Interviewer: The target is an ATPase from Prochlorothrix hollandica, possibly just one domain of it: MVAGTREPGGKYEEALPLLERSLAIREQELGANDPSTATSLNNLALLYQSMGRYEEALPLFQRAVEIATQTLGPDHPNTQLFKQNLQILRDSLNP

The starting binder is a nanobody, numbered sequentially along its chain: QVQLQESGGGLVQPGGSLRLSCAASGTFFRFGTMGWYRQAPGKERELVASITSSGRAKYAESVEGRFTISRDNVKNTLYLQMNSLKPEDTAMYYCRDRIFGSWGQGTQVTVSS

Backbone model:
Amino acid sequence: MVAGTREPGGKYEEALPLLERSLAIREQELGANDPSTATSLNNLALLYQSMGRYEEALPLFQRAVEIATQTLGPDHPNTQLFKQNLQILRDSLNP
Amino acid sequence: QVQLQESGGGLVQPGGSLRLSCAASGTFFRFGTMGWYRQAPGKERELVASITSSGRAKYAESVEGRFTISRDNVKNTLYLQMNSLKPEDTAMYYCRDRIFGSWGQGTQVTVSS
């Protein structure tokens, strides 16, 4: 998780539009309340976090947890993973 | 947090036009389906128009042909052009981001002679 010291023009900038497009396609085709949309939100959040863009990552993690909880349930492995990712970010914001 | 702020409402005579705007904070506007909803006094909030991230629009039957939804993904702004307004279009108008489920505060549109 400590990989976001390279600001613009790096590998993160090349990956960002790809993950953004994946989210847009999944939301358009499957809707917001779908586990794959939650996964796309979580992955985009991880990228923002790696870039040090914590304020942008936070709402994406929150929404991924919300959708996964509603669609997969609170005990599903993916829901628990997304919750863990959210908590890691929160801890980094309030050490 | 994604925050939405509507503007452009007002008082207009039947047959008039208004253009509503919805400014979104954050960088996520361009990814999700956006919608305009309205709520008249004593009625439930209803979808008026929606537009996908790729620009495909859908309209309620009551407004089709009179209203046009559009979006500017550079300015993170959603629009509703309302032409040929009728008294039954009187309502509080809200924008909504479908990915996050966020609502704005609303802007009042009043159509009266």
């Amino acid at each position: 998780m400590v990989a976001g010291t390279r600001e613009p023009g790096g590998k993160y900038e090349e990956a960002l539009p790809l993950l953004e497009r994946s989210l847009a396609i999944r939301e358009q085709e499957l809707g917001a309340n779908d586990p794959s949309t939650a996964t796309s939100l979580n992955n985009l959040a991880l990228l923002y976090q790696s870039m040090g863009r914590y304020e942008e990552a936070l709402p994406l993690f929150q929404r991924a947890v919300e959708i996964a909880t509603q669609t997969l349930g609170p005990d599903h492995p993916n829901t628990q993973l997304f919750k863990q990712n959210l908590q890691i970010l929160r801890d980094s914001l309030n050490p | 947090q994604v925050q939405l702020q509507e503007s452009g409402g007002g008082l207009v005579q039947p047959g008039g036009s208004l253009r509503l705007s919805c400014a979104a904070s954050g960088t996520f506007f361009r990814f999700g389906t956006m919608g305009w909803y309205r709520q008249a006094p004593g009625k439930e909030r209803e979808l008026v128009a929606s537009i996908t991230s790729s620009g495909r629009a859908k309209y309620a039957e009551s407004v089709e042909g009179r209203f046009t939804i559009s979006r500017d993904n550079v300015k993170n702004t959603l629009y509703l052009q309302m032409n040929s307004l009728k008294p039954e279009d009187t309502a509080m108008y809200y924008c909504r981001d479908r990915i996050f489920g966020s609502w704005g505060q609303g802007t009042q549109v009043t159509v009266s002679s």

Where does it sit?

Designer: On a mostly helical surface, where the target's Leu23, Leu44, Tyr48, Pro59 and Leu60 lie among polar Glu20, Glu27, Gln28, Glu56 and Arg63. All three CDR loops reach it. The structures are computer models, and every binding effect is predicted from them, not measured. Each candidate is built on the best design so far, the template.

Interviewer: Do Phe28→Ala in CDR1 and Arg98→Lys in CDR3 weaken or strengthen the association?

Designer: They plainly weaken it, in the prediction. Phe28 lies against the target's Tyr48, Glu56, Pro59 and Leu60, while alanine only grazes Tyr48. Lysine loses arginine's salt bridge and backbone hydrogen bond to target Glu27. Either loss could matter.

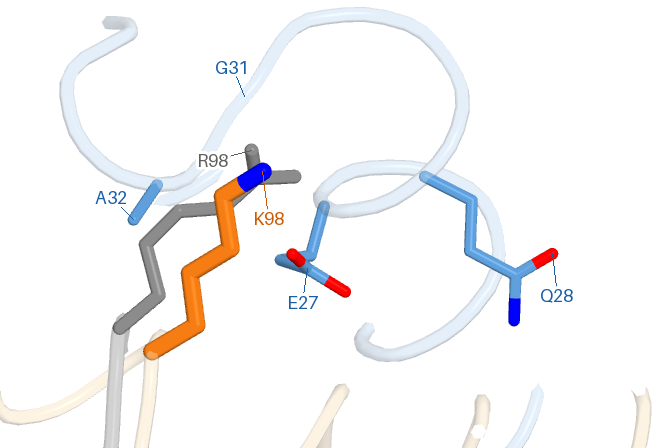
Arg98→Lys near target Glu27 and Ala32, with the old side chain gray, the new one orange and target residues blue. In every panel, a dashed line is a polar contact in that particular model; only those that persist from model to model count as bonds in the text.

Interviewer: Which direction does affinity move with Thr52→His in CDR2 and Phe100→Asp in CDR3?

Designer: Sharply downward, by prediction, with no reliable pose. Thr52 rests on the target's Gln28, and Phe100 covers its Pro59, Leu60 and Arg63. Burying a charge on that largely greasy patch is probably costly, though histidine may contribute.

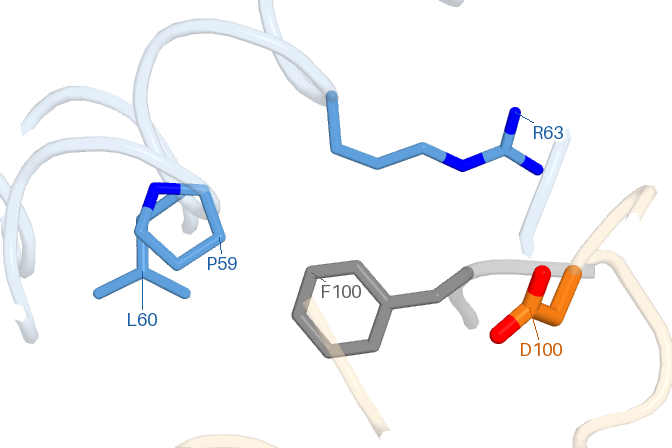
Phe100→Asp, laid onto the template's pose, with target Pro59, Leu60 and Arg63.

Interviewer: What are Phe28→Tyr and Thr33→Asp, both in CDR1, likely to do to binding?

Designer: Likely diminish it greatly; the model finds no convincing arrangement. Tyrosine adds a hydroxyl to the ring. Thr33 hydrogen-bonds to the target's Glu27 through backbone and side chain, and aspartate there would put two negative charges together.

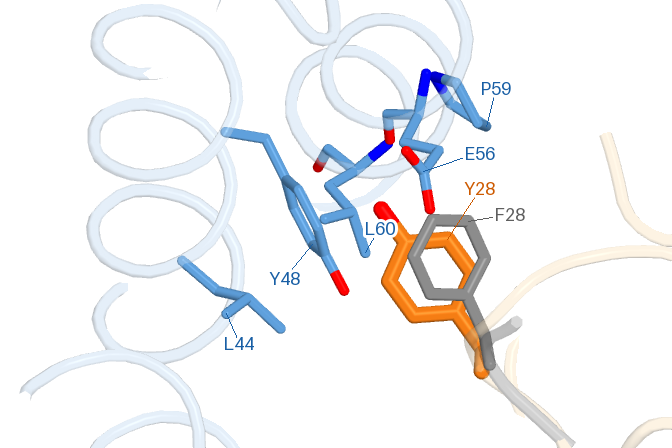
Phe28→Tyr, overlaid on the template's pose, with target Tyr48, Glu56, Pro59 and Leu60.

Interviewer: Phe31→Ile in CDR1 with Arg98→Lys: good idea or bad idea for binding?

Designer: Good idea, as predicted affinity plainly rises, and this becomes the template. Isoleucine keeps the target's Glu20 and Leu23 and trades Leu44 for Ala24. The salt bridge at 98 goes, as does binder Ser54's hydrogen bond to Gln28. The contacts don't explain the gain, but tolerating lysine here suggests Ala28 was the earlier trouble.

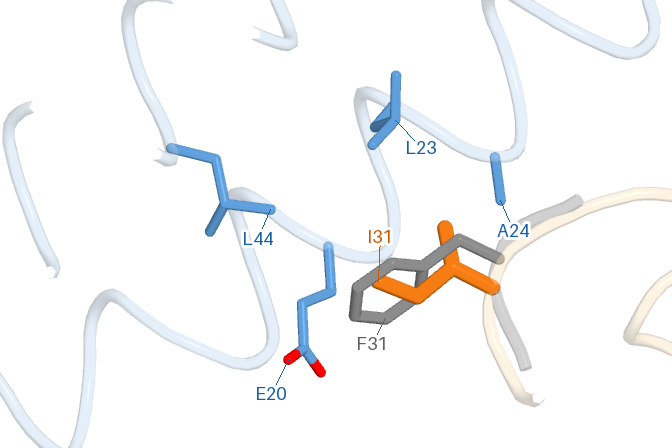
Phe31→Ile with target Glu20, Leu23, Ala24 and Leu44.

Interviewer: Does the candidate with Thr27→Glu in CDR1 and Ile99→Ala in CDR3 bind less well than the template?

Designer: Yes, far less well in the prediction, which yields no dependable pose. Binder Thr27 skims the target's Glu56, which could repel a glutamate. Ile99 nestles against target Leu23 and Glu27, with a backbone hydrogen bond to Arg63, and alanine would fill little of that space.

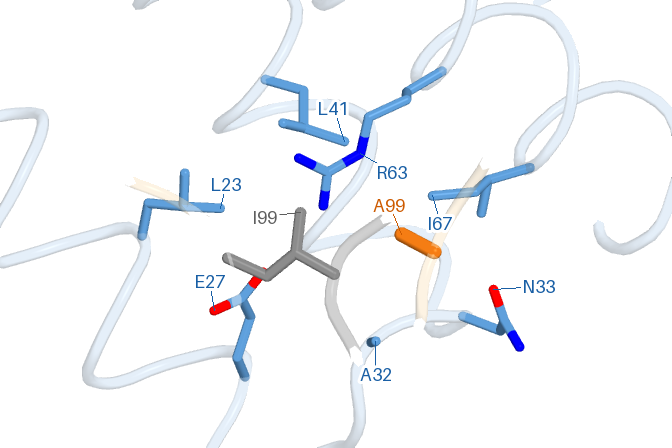
Ile99→Ala with target Leu23, Glu27, Leu41 and Arg63.

Interviewer: Where does Phe28→Tyr with Lys98→Gly land relative to the template?

Designer: About on par, as computed, so the template stays. Tyrosine hydrogen-bonds to the backbone of target Glu56 and trades Tyr48 for Pro59, while binder Phe100 loses Leu60. Lys98 only brushes the target, so its side chain seems dispensable. This also points to Asp33 in the earlier tyrosine candidate.

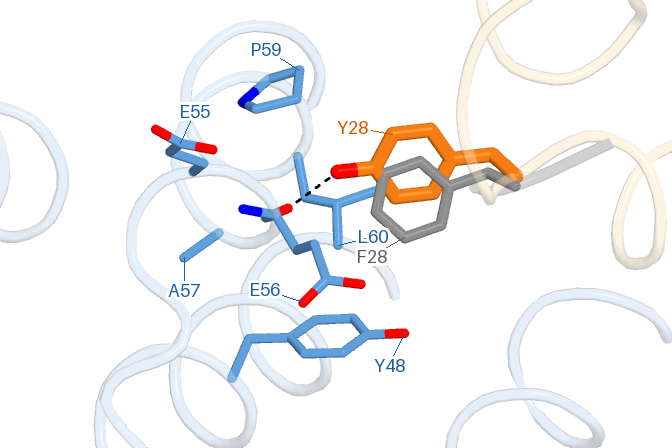
Phe28→Tyr with target Tyr48, Glu56, Pro59 and Leu60.

Interviewer: Do Phe100→Tyr and Gly101→Val weaken or strengthen the association?

Designer: They're predicted to weaken it severely, leaving no trustworthy pose. A hydroxyl may not fit where Phe100 meets the target's Pro59, Leu60 and Arg63. Gly101 hardly contacts Arg63, but branched valine could distort CDR3.

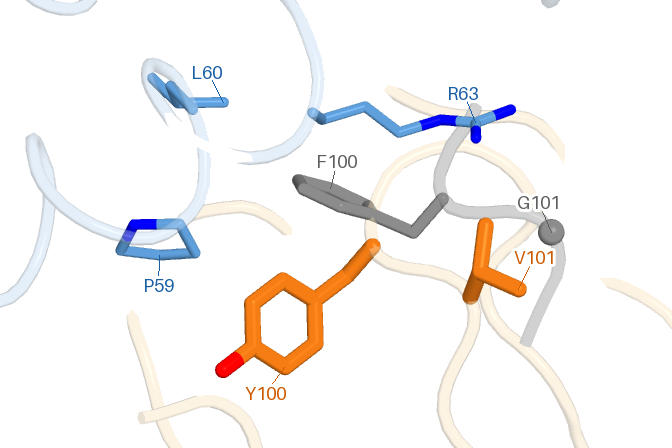
Phe100→Tyr and Gly101→Val with target Pro59, Leu60 and Arg63.

Interviewer: Which way does affinity move with Ile31→Leu and Ile99→Leu?

Designer: Plainly upward in the model, and both enter the template. Leu31 keeps only the target's Glu20, giving up Leu23 and Ala24. Leu99 retains isoleucine's contacts and adds Leu41. Leucine branches farther from the backbone, which may suit that spot, but the two changes share the credit.

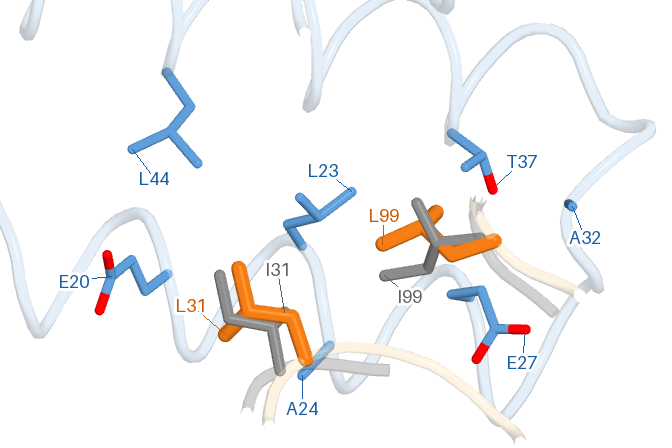
Ile31→Leu and Ile99→Leu with target Glu20, Leu23, Ala24 and Glu27.

Interviewer: What are Leu99→Asn and Phe100→Glu likely to do?

Designer: Likely cut binding drastically, and no credible complex emerges. These residues cover the target's Leu23, Leu41, Pro59 and Leu60. Polar replacements would presumably shed water there with little in return.

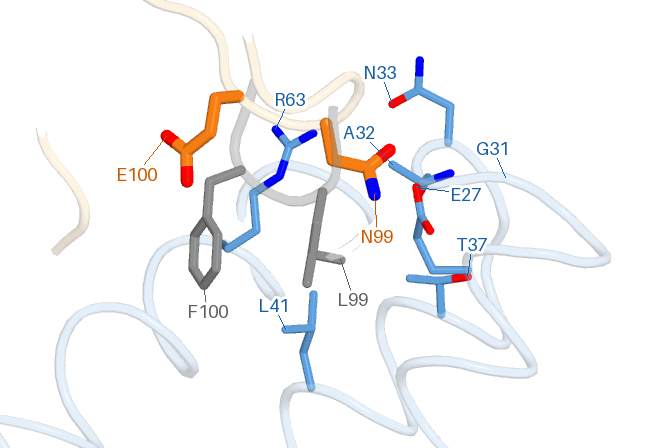
Leu99→Asn and Phe100→Glu, laid onto the template's pose, with target Glu27, Leu41 and Arg63.

Interviewer: Leu31→Phe with Leu99→Ile: good idea or bad?

Designer: Bad idea; predicted binding drops steeply. Yet phenylalanine adds the target's Leu23 and Leu44 to Glu20, and isoleucine keeps the same partners as leucine. The contacts don't account for it, and touching more residues needn't mean fitting better.

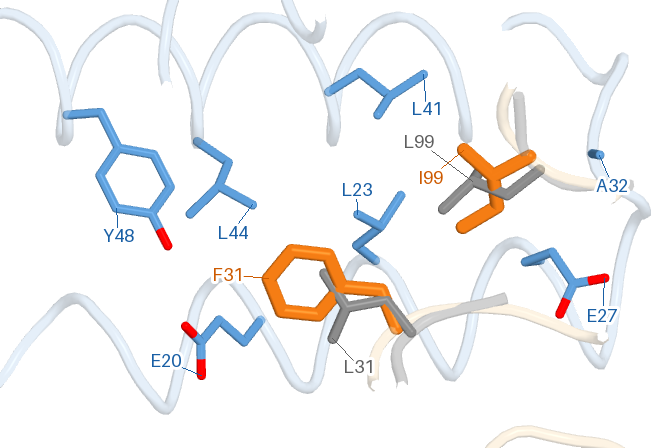
Leu31→Phe and Leu99→Ile with target Glu20, Leu23, Glu27, Leu41 and Leu44.

Interviewer: Does Arg30→Phe in CDR1 with Leu99→Ile bind less well than the template?

Designer: Yes, much less well by prediction, without a settled pose. Arg30 forms a salt bridge with the target's Glu20, which phenylalanine cannot replace. The accompanying isoleucine clouds the attribution.

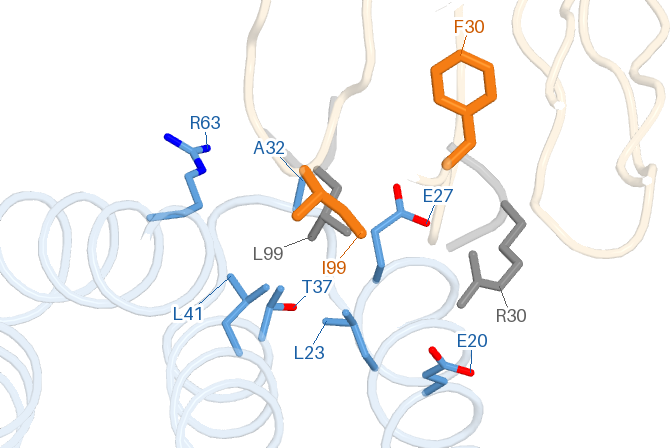
Arg30→Phe and Leu99→Ile with target Glu20, Leu23, Glu27 and Leu41.

Interviewer: Where does Leu31→Gly with Ser53→Thr in CDR2 land?

Designer: Far below the template, as computed, and its placement is uncertain. Glycine removes the side chain resting on target Glu20 and may loosen CDR1. Ser53 just skirts the target's Ala24 and Gln28, where an extra methyl could crowd.

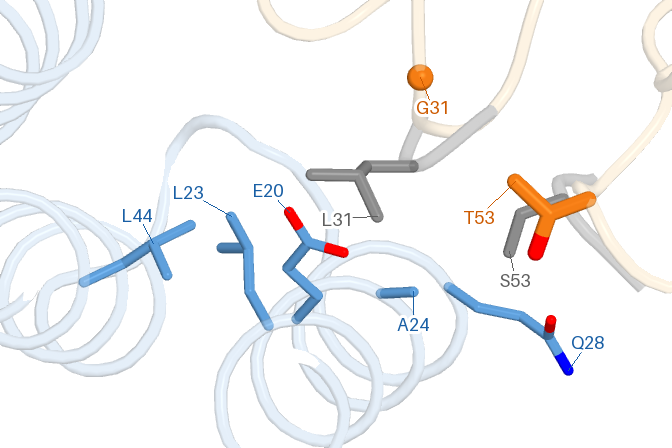
Leu31→Gly and Ser53→Thr, overlaid on the template's pose, with target Glu20, Ala24 and Gln28.

Interviewer: Do Phe28→Leu and Leu99→Ile weaken or strengthen the association?

Designer: They weaken it greatly, the model predicts. Leu28 trades the target's Tyr48 for Pro59, and Ile99 lacks the Leu41 contact. Binder Arg30 gains a hydrogen bond to Tyr48 but approaches the target's like-charged Arg53. Poorer packing and repulsion are both plausible.

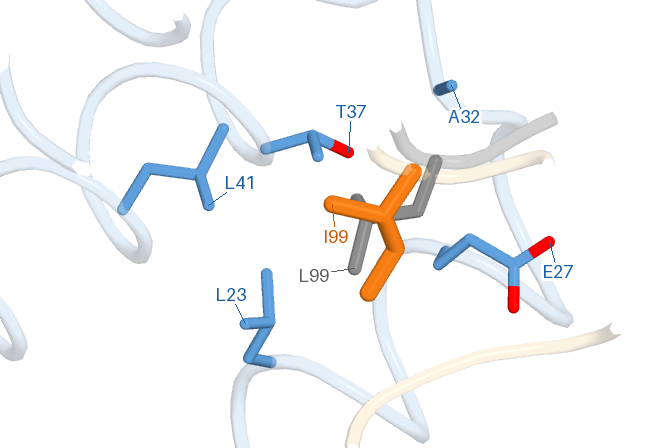
Leu99→Ile with target Leu23, Glu27 and Leu41.

Interviewer: Which direction does affinity move with Phe28→Leu and Leu99→Pro?

Designer: Far downward in the prediction, with no clear docking position. Besides the lost ring at 28, proline restricts the CDR3 backbone just where it hydrogen-bonds to the target's Arg63, and probably cannot match leucine's packing.

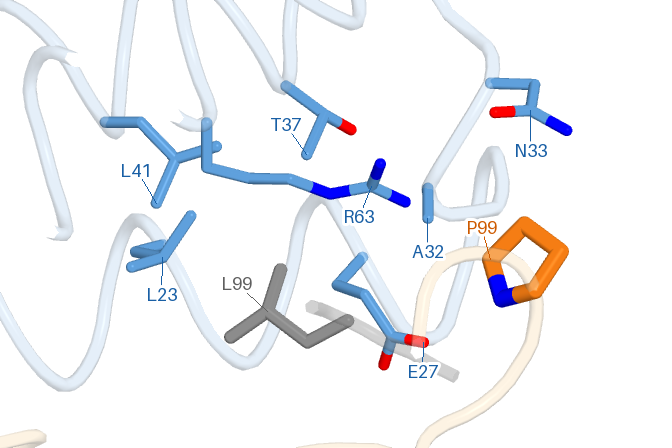
Leu99→Pro, laid onto the template's pose, with target Leu23, Glu27, Leu41 and Arg63.

Interviewer: What are Arg30→Ala and Gly101→Leu likely to do?

Designer: Likely diminish binding, by a clear margin. Alanine gives up the salt bridge to target Glu20 and makes no lasting contact. Leu101 settles against Arg63 and binder Thr52 gains a hydrogen bond to Gln28, but these apparently don't compensate.

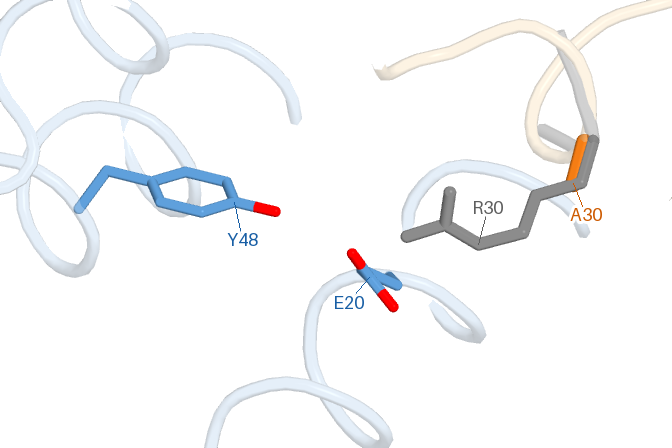
Arg30→Ala with target Glu20 and Tyr48.

Interviewer: Thr27→Lys with Ser54→Asp in CDR2: good idea or bad?

Designer: Good idea; predicted affinity plainly rises, and this is the new template. Where threonine only skims the target's Glu56, lysine lies against it and forms a salt bridge. Asp54 loses serine's hydrogen bond to Gln28, but binder Arg56 makes one instead. The charge pair is the likeliest reason, though it isn't isolated.

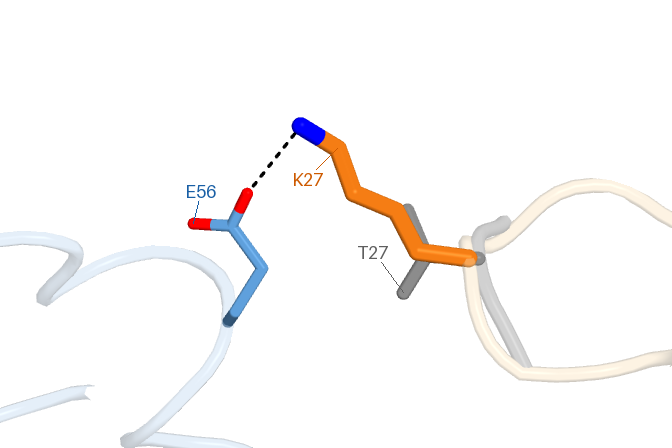
Thr27→Lys with target Glu56.

Interviewer: Does Phe28→Tyr with Leu99→Ile bind less well than the template?

Designer: Yes, far less well, as modelled. Tyrosine again hydrogen-bonds to the backbone of target Glu56 and swaps Tyr48 for Pro59, binder Leu31 gains Leu23, and position 99 keeps its partners. That doesn't explain the fall. Tyrosine is tolerated earlier, whereas every return to Ile99 fares badly, so I suspect isoleucine's shape.

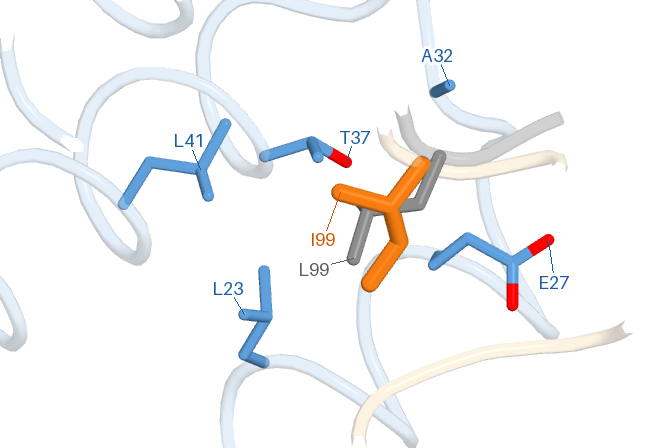
Leu99→Ile with target Leu23, Glu27 and Leu41.

Interviewer: Which design comes out best overall?

Designer: The one carrying Thr27→Lys, Phe31→Leu, Ser54→Asp, Arg98→Lys and Ile99→Leu. It is predicted to bind far better than the start, with a confidently modelled interface: QVQLQESGGGLVQPGGSLRLSCAASGKFFRLGTMGWYRQAPGKERELVASITSDGRAKYAESVEGRFTISRDNVKNTLYLQMNSLKPEDTAMYYCRDKLFGSWGQGTQVTVSS

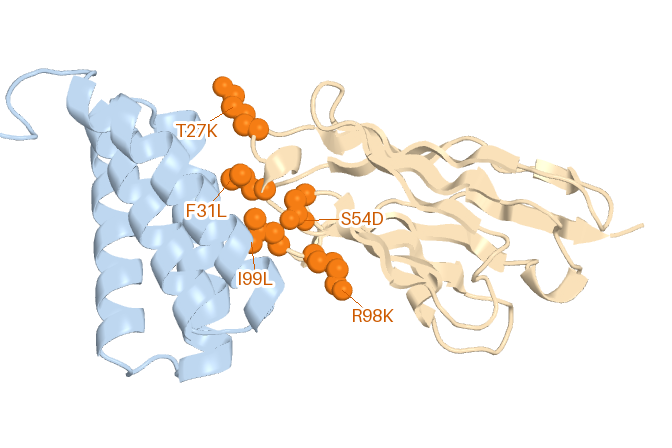
The final complex, with the target pale blue, the binder pale orange and side chains differing from the start as orange spheres.

Interviewer: What does this target want from a binder?

Designer: The predictions favor a hydrophobic core: an aromatic ring at 28 by the target's Tyr48 and Leu60, Leu99 against Leu23 and Glu27, and Phe100 over Pro59, Leu60 and Arg63. Leucine suits 31, while 98 seems to need little.

Around that core, they favor binder Lys27 and Arg30 pairing with the target's Glu56 and Glu20, Thr33 hydrogen-bonding to its Glu27, and polar CDR2 residues meeting Gln28.

They disfavor acids facing those glutamates, polar residues at 99 and 100, shrinking 28, 30 or 31 to alanine or glycine, and alanine, proline or a return to isoleucine at 99. Since the replacements come in pairs, each single-position preference remains an inference.